Side-chain replacements in a minibinder against GldH

The starting design is a 65-residue minibinder with no reliably predicted way of sitting on its target, the bacterial gliding motility lipoprotein GldH. All structures and binding effects described here are computed, and experiments might show something different.

Target sequence: MIKTLKRIGLLSLIAMFLSCSNDKVVYDESMIIANSSWNNQELPYFDVSIEDTLTAYNFYLNLRHLENYKYSNFYMFLHTTFPDGAKTHDTIELVLAYPDGRWTGKGSGSMRSNQILLNNDLHFPLKGEYRFEIEQAMREPVLNGITDIGLRFEKRYTE

Starting binder sequence: GKKYRRIEIFLMPVQDGDEELVRLRVVYDLEERPGVELVSELDIRADEDPEYKRLVYDEFLRRFR

Modelled complex:
Amino acid sequence: MIKTLKRIGLLSLIAMFLSCSNDKVVYDESMIIANSSWNNQELPYFDVSIEDTLTAYNFYLNLRHLENYKYSNFYMFLHTTFPDGAKTHDTIELVLAYPDGRWTGKGSGSMRSNQILLNNDLHFPLKGEYRFEIEQAMREPVLNGITDIGLRFEKRYTE
Amino acid sequence: GKKYRRIEIFLMPVQDGDEELVRLRVVYDLEERPGVELVSELDIRADEDPEYKRLVYDEFLRRFR
């Protein structure tokens, strides 16, 4: 009896944490850039299903790079296709290092991780599937040093 | 929110194959990165439903408020 109650309590606590910690997250996916070599003809894409058009979202870019990434910034084009075919195209600059050269990203060793808030009040005009495509815009045919690129959408207000 | 030094908004017709589109182009820079020019664009069909276009324009432009 006592062992059974302790097991049930632990499982309930674990489930509660998972539910609470993830209730607002609608999408959080990243893609590995093979060999940390990003060909400018390769556009990682993310298909995001949106059901709630009445709430605001936080929109984050996730980016990991090697310690030896040679630039202090990262330019990208973000191409978004709406469920009905409308499109947006955005030029985005990410600043990855302070003026003194220290990385803004977190971590130790060979990698730095960045989660950058791109929009804290995003609303989706339509329910359905949105496709986001990321194009590296560093004007190099192959950009070295980016290991992962990803998107995160979370509701700004949880129920 | 972001702080903007300069925002310029352009509305122009665009032809994509047989489709007539309207492009809303925003050219801007940020206070924290003066002189770095950024562009955001929205392409939508010229004959799209007016109420839908209004909602999409409003959401697109909200980021610059």

Consider Glu48Arg, which is predicted to improve binding greatly over the starting design. The binder now takes a definite position, with Arg48, in a loop, lying against target Asp84 and forming a salt bridge. Reversing the charge plausibly turns repulsion into attraction. This candidate becomes the current lead.

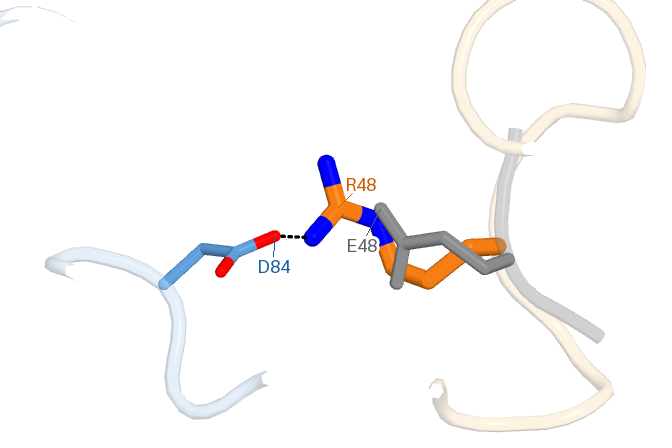
Glu48Arg beside target Asp84, with the old side chain gray, the new one orange and target residues blue. The close-ups each come from a single predicted structure, whose polar contacts are dashed; the text counts only contacts that most of the models share.

For the Glu59Asn variant, we'd expect binding to be far weaker than the current lead's. Glu59, on the binder's helix, rests against target His123 and hydrogen-bonds to its backbone. With the shorter, neutral asparagine, the binder can no longer be placed with confidence, so this lead may depend on those contacts. Glu59 stays.

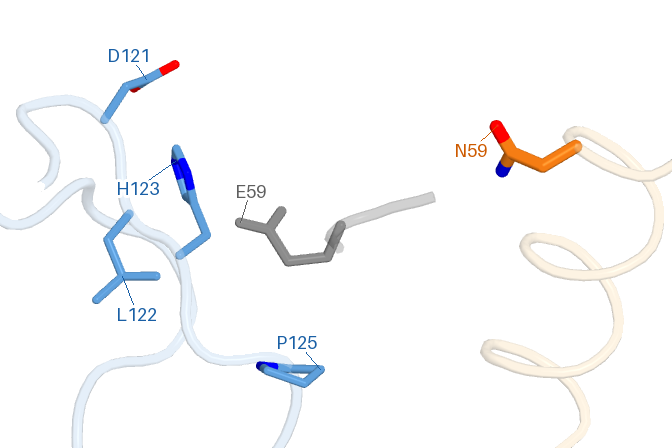
Glu59Asn laid onto the lead's pose, near target Asp121, His123 and Pro125.

According to the structural model, Glu41Pro sharply decreases binding. Glu41, in the binder's third strand, makes a backbone-to-backbone hydrogen bond with target His89, whereas the variant has no dependable placement. Proline lacks an amide hydrogen and restricts the backbone, which probably disrupts the pairing of the strands. The replacement is dropped.

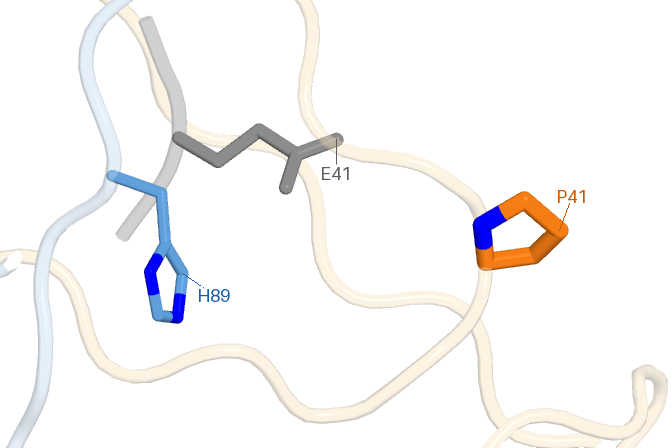
Glu41Pro laid onto the lead's pose, beside target His89.

Consider Tyr52His, which improves predicted binding. Like the tyrosine, this helix histidine hydrogen-bonds to target Asp84 and touches both Asp84 and Leu126. Elsewhere, binder Leu38 and Glu59 gain contact with target Thr91 and Pro125, respectively, while binder Arg48 loses its salt bridge and Glu59 its bond to target His123. The smaller ring may let the binder settle differently, though this mixed exchange does not clearly explain the gain. His52 joins the lead.

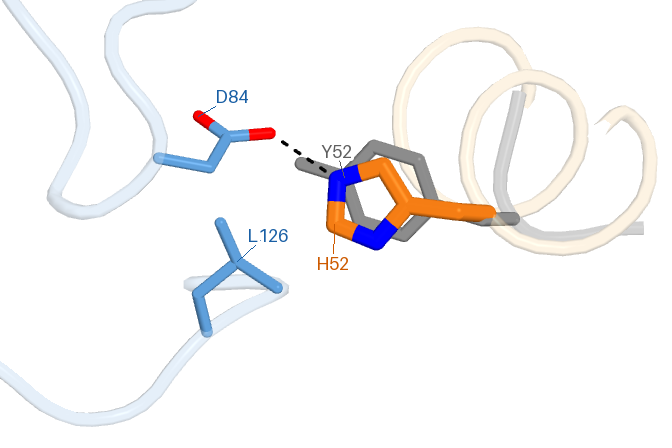
Tyr52His with target Asp84 and Leu126.

For the Ser40Thr variant, we'd expect much weaker binding than the current lead's. This third-strand position keeps its hydrogen bond to target Asp90, and threonine adds packing there and a bond to the backbone of target His89. Binder Glu59 also regains its bond to target His123. These added contacts do not explain the loss, although the extra methyl group might strain the fit. Ser40 is retained.

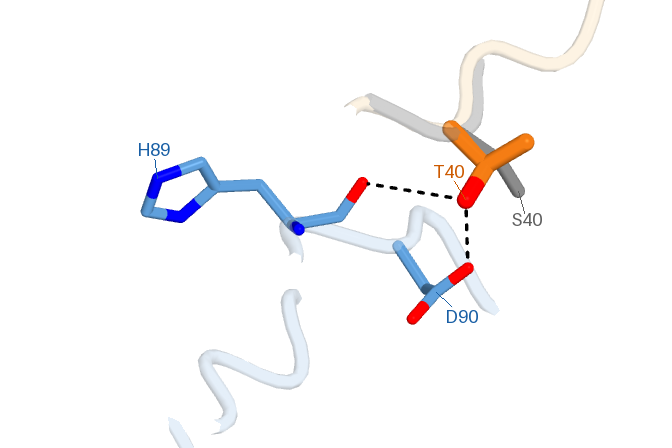
Ser40Thr with target His89 and Asp90.

According to the structural model, Glu59Asn, now made alongside His52, increases binding. In this lead, Glu59 only leans on target Pro125. Asparagine keeps that contact and hydrogen-bonds to the backbone of target His123, while binder Arg62 gains packing against that histidine. The same replacement was strongly unfavorable with Tyr52, so its effect depends on binder position 52, perhaps through the seating of the helix. Asn59 is carried forward.

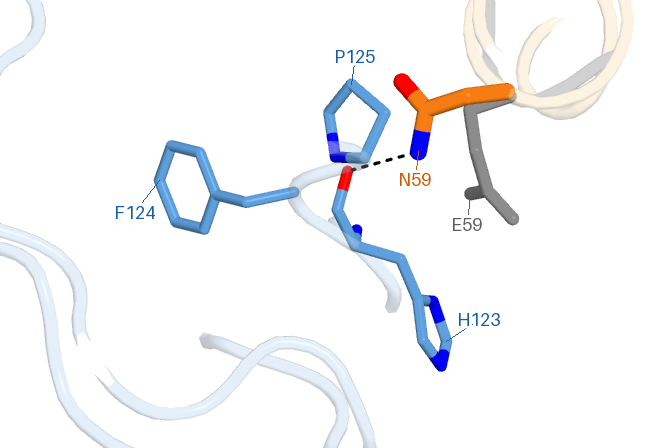
Glu59Asn with target His123, Phe124 and Pro125.

Consider Asn59Met, which is predicted to worsen binding. Methionine still touches target Pro125 but gives up the hydrogen bond to the His123 backbone. In this setting, a short polar amide seems to suit the target loop better than nonpolar contact alone. The lead keeps Asn59.

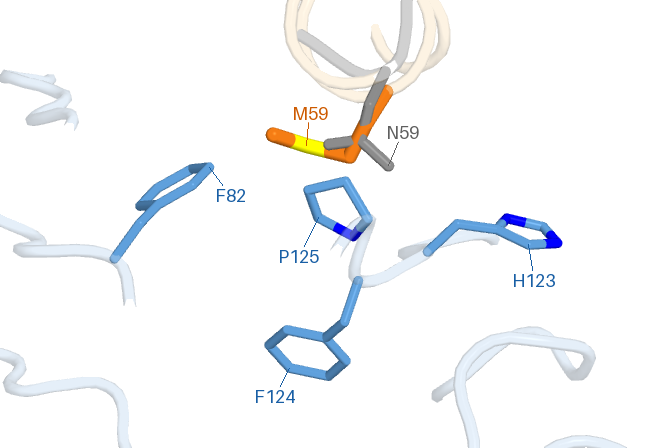
Asn59Met with target Phe82, His123, Phe124 and Pro125.

For the Val56Met variant, we'd expect binding to be stronger than the current lead's. From the helix, valine reaches only target Phe82, while methionine also reaches Pro125 and Leu126. The longer, flexible side chain probably covers this hydrophobic patch more fully. Elsewhere, binder Arg33 gains contact with target Val95, and binder Glu41 loses its packing against target His89. Met56 enters the lead.

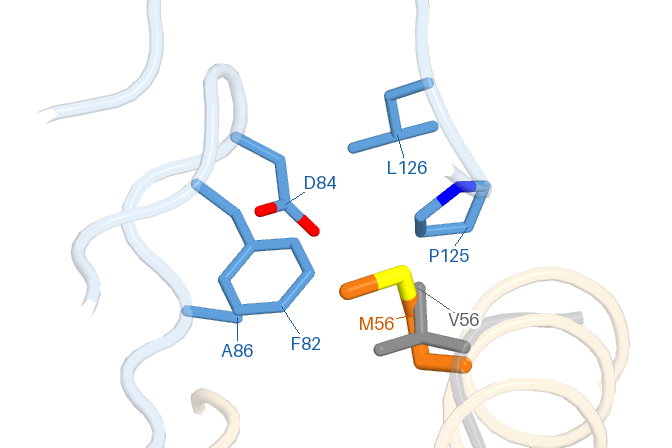
Val56Met with target residues including Phe82, Pro125 and Leu126.

According to the structural model, Tyr57Phe leaves binding essentially unaffected. Neither ring makes lasting contact with the target from this helix position, which likely explains why removing the hydroxyl matters little. The lead is unchanged.

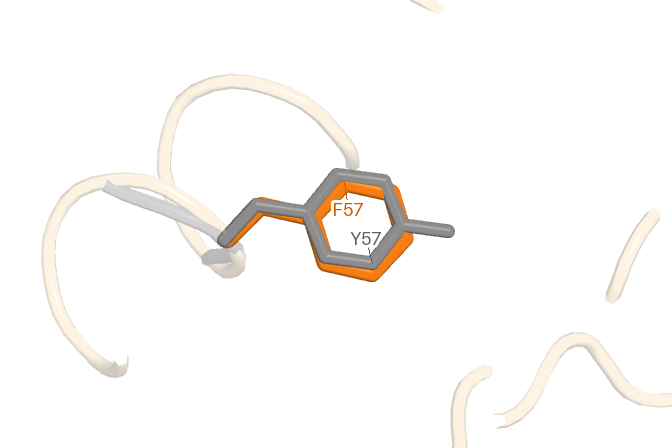
Tyr57Phe, with no target residue close enough to draw.

Consider Glu51Ala, which is expected to leave binding about the same. Neither glutamate nor alanine steadily engages the target at this helix site, so the charge appears unimportant to the interface. Glu51 stays.

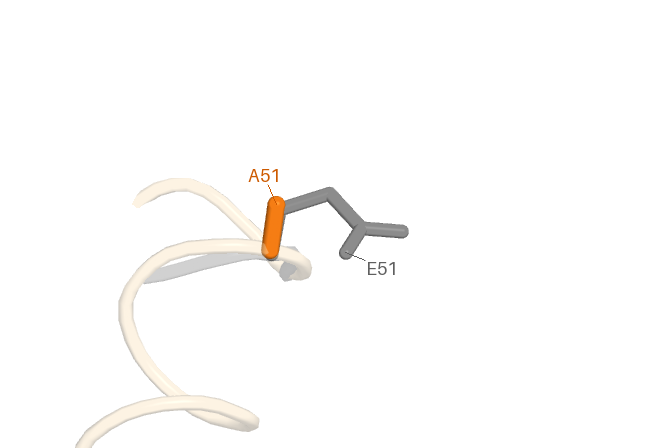
Glu51Ala, with no target residue within drawing range.

For the Leu38Asn variant, we'd expect binding on par with the current lead's. Leu38, in the third strand, lies against target Thr91, which asparagine only grazes. The contact between binder Arg33 and target Val95 also disappears. Neither contact seems to contribute much, and the lead keeps Leu38.

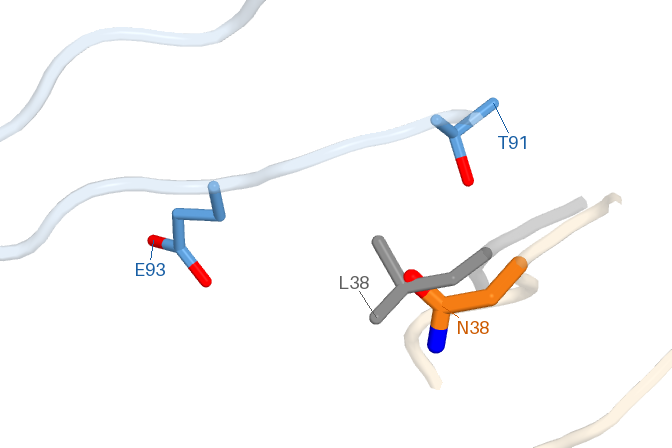
Leu38Asn with target Thr91 and Glu93.

According to the structural model, Leu42Tyr greatly decreases binding. Leucine at this third-strand position contacts target Thr88, and tyrosine extends to Phe82, Ala86 and Lys87 as well. However, binder His52 loses its hydrogen bond to target Asp84 and its packing against Asp84 and Leu126. The bulky ring may make room for itself by displacing the helix. The candidate is set aside.

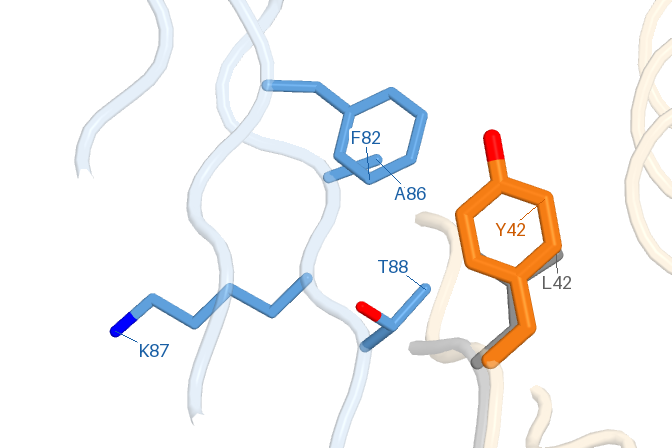
Leu42Tyr with target Phe82, Ala86, Lys87 and Thr88.

Consider Ser40Ala, which makes little difference to predicted binding. Alanine loses serine's hydrogen bond to target Asp90 and only brushes His89 and Asp90. Together with the threonine result, this suggests that small size matters more here than the hydroxyl does. Ser40 remains.

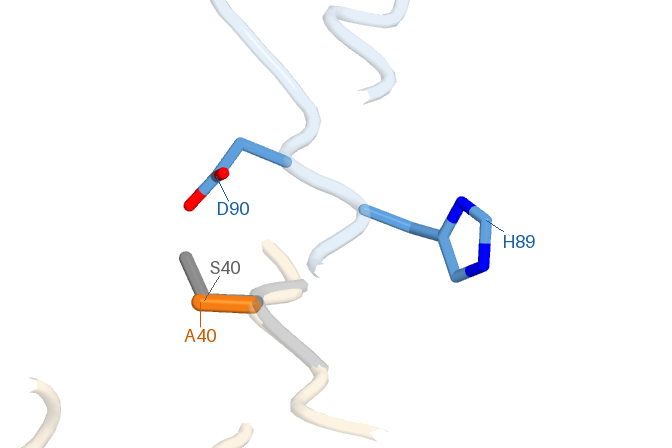
Ser40Ala with target His89 and Asp90.

For the Leu38Gly variant, we'd expect binding similar to the current lead's. Removing the side chain leaves only marginal contact with target Thr91, and binder Arg33 again parts from target Val95. As with asparagine, the leucine's packing appears dispensable. The lead stays as it is.

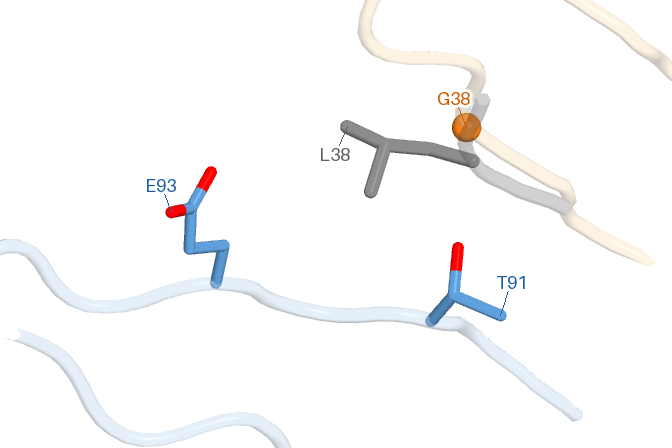
Leu38Gly with target Thr91 and Glu93.

According to the structural model, Ile44Leu leaves binding roughly unchanged. Both isomers only skim target Ala86 from the third strand, so their branching probably matters little. Binder Arg48 loses its packing against target Asp84 at no evident cost. Ile44 is retained.

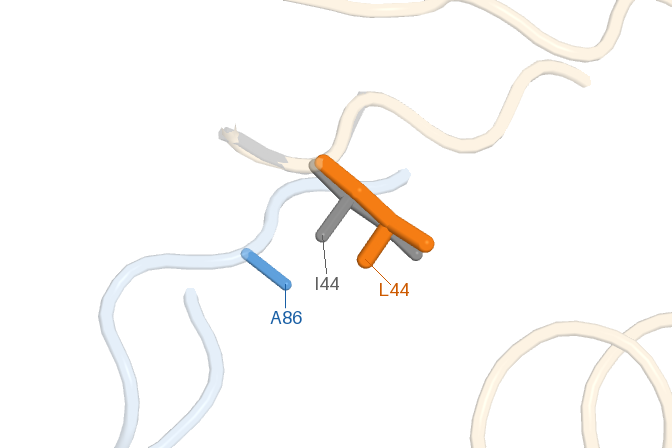
Ile44Leu with target Ala86.

Consider Asp47Ser, which is predicted to leave binding much as it is. This loop position has no persistent target contact with either side chain, and the accompanying loss of binder Arg33's contact with target Val95 again seems tolerable. Asp47 stays.

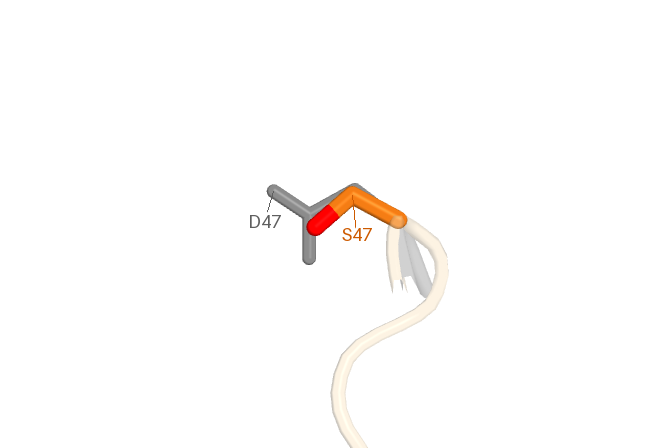
Asp47Ser, with no target residue near enough to show.

For the Arg62Tyr variant, we'd expect far weaker binding than the current lead's. Arg62, on the helix, forms a salt bridge with target Asp121 and both hydrogen-bonds to and lies against target His123. With tyrosine, the binder's position becomes uncertain, probably because a neutral, rigid ring cannot replace arginine's charge and flexible reach. Arg62 is kept.

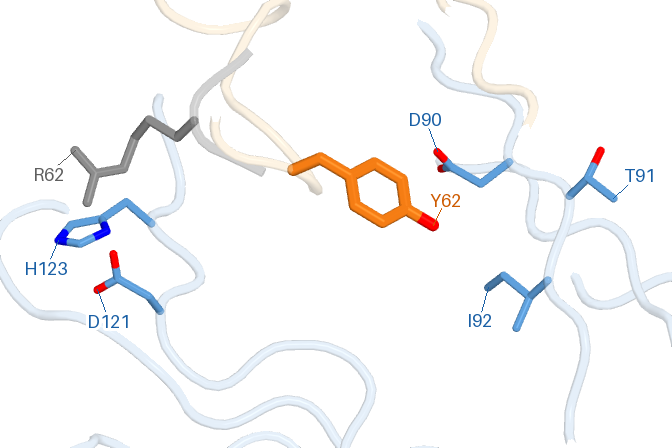
Arg62Tyr laid onto the lead's pose, near target residues including Asp90, Asp121 and His123.

The best candidate in the series is Glu48Arg + Tyr52His + Val56Met + Glu59Asn. It is predicted to bind far better than the starting design, and its interface is modelled with confidence.

Final binder sequence: GKKYRRIEIFLMPVQDGDEELVRLRVVYDLEERPGVELVSELDIRADRDPEHKRLMYDNFLRRFR

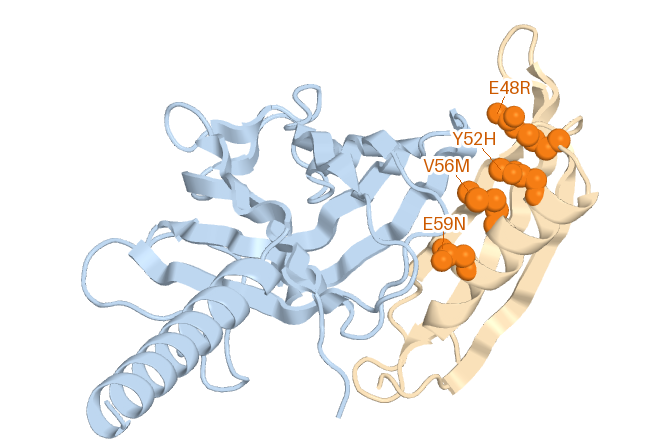
The final complex, with the target pale blue, the binder pale orange and side chains that differ from the start as orange spheres.

The predictions favor a binder that pairs a strand with GldH and sets a helix against the neighboring surface. Binder Val39, Glu41 and Asp43 make backbone hydrogen bonds with target Thr91, His89 and Lys87, respectively. Along this binder strand, the preference is for a small serine or alanine at 40 and leucine rather than bulky tyrosine at 42. Threonine at 40 and proline at 41 are best avoided, and extra contacts alone do not assure better predicted binding.

Near target Asp84, the predictions favor a positive arginine at binder position 48 and a compact, hydrogen-bonding histidine at 52. Position 56 suits a long hydrophobic side chain that spans target Phe82, Pro125 and Leu126. Binder position 59 suits asparagine, bonded to the backbone of target His123, provided that 52 is histidine rather than tyrosine. Binder Arg62, facing target Asp121 and His123, is worth preserving. Binder positions 38, 44, 47, 51 and 57 tolerate the replacements tried. Binder Arg33 and Arg63 also form salt bridges with target Glu93 and Asp90, and binder Val36 and Phe60 touch target Tyr75 and Thr88, but no candidate tests how much these contacts contribute.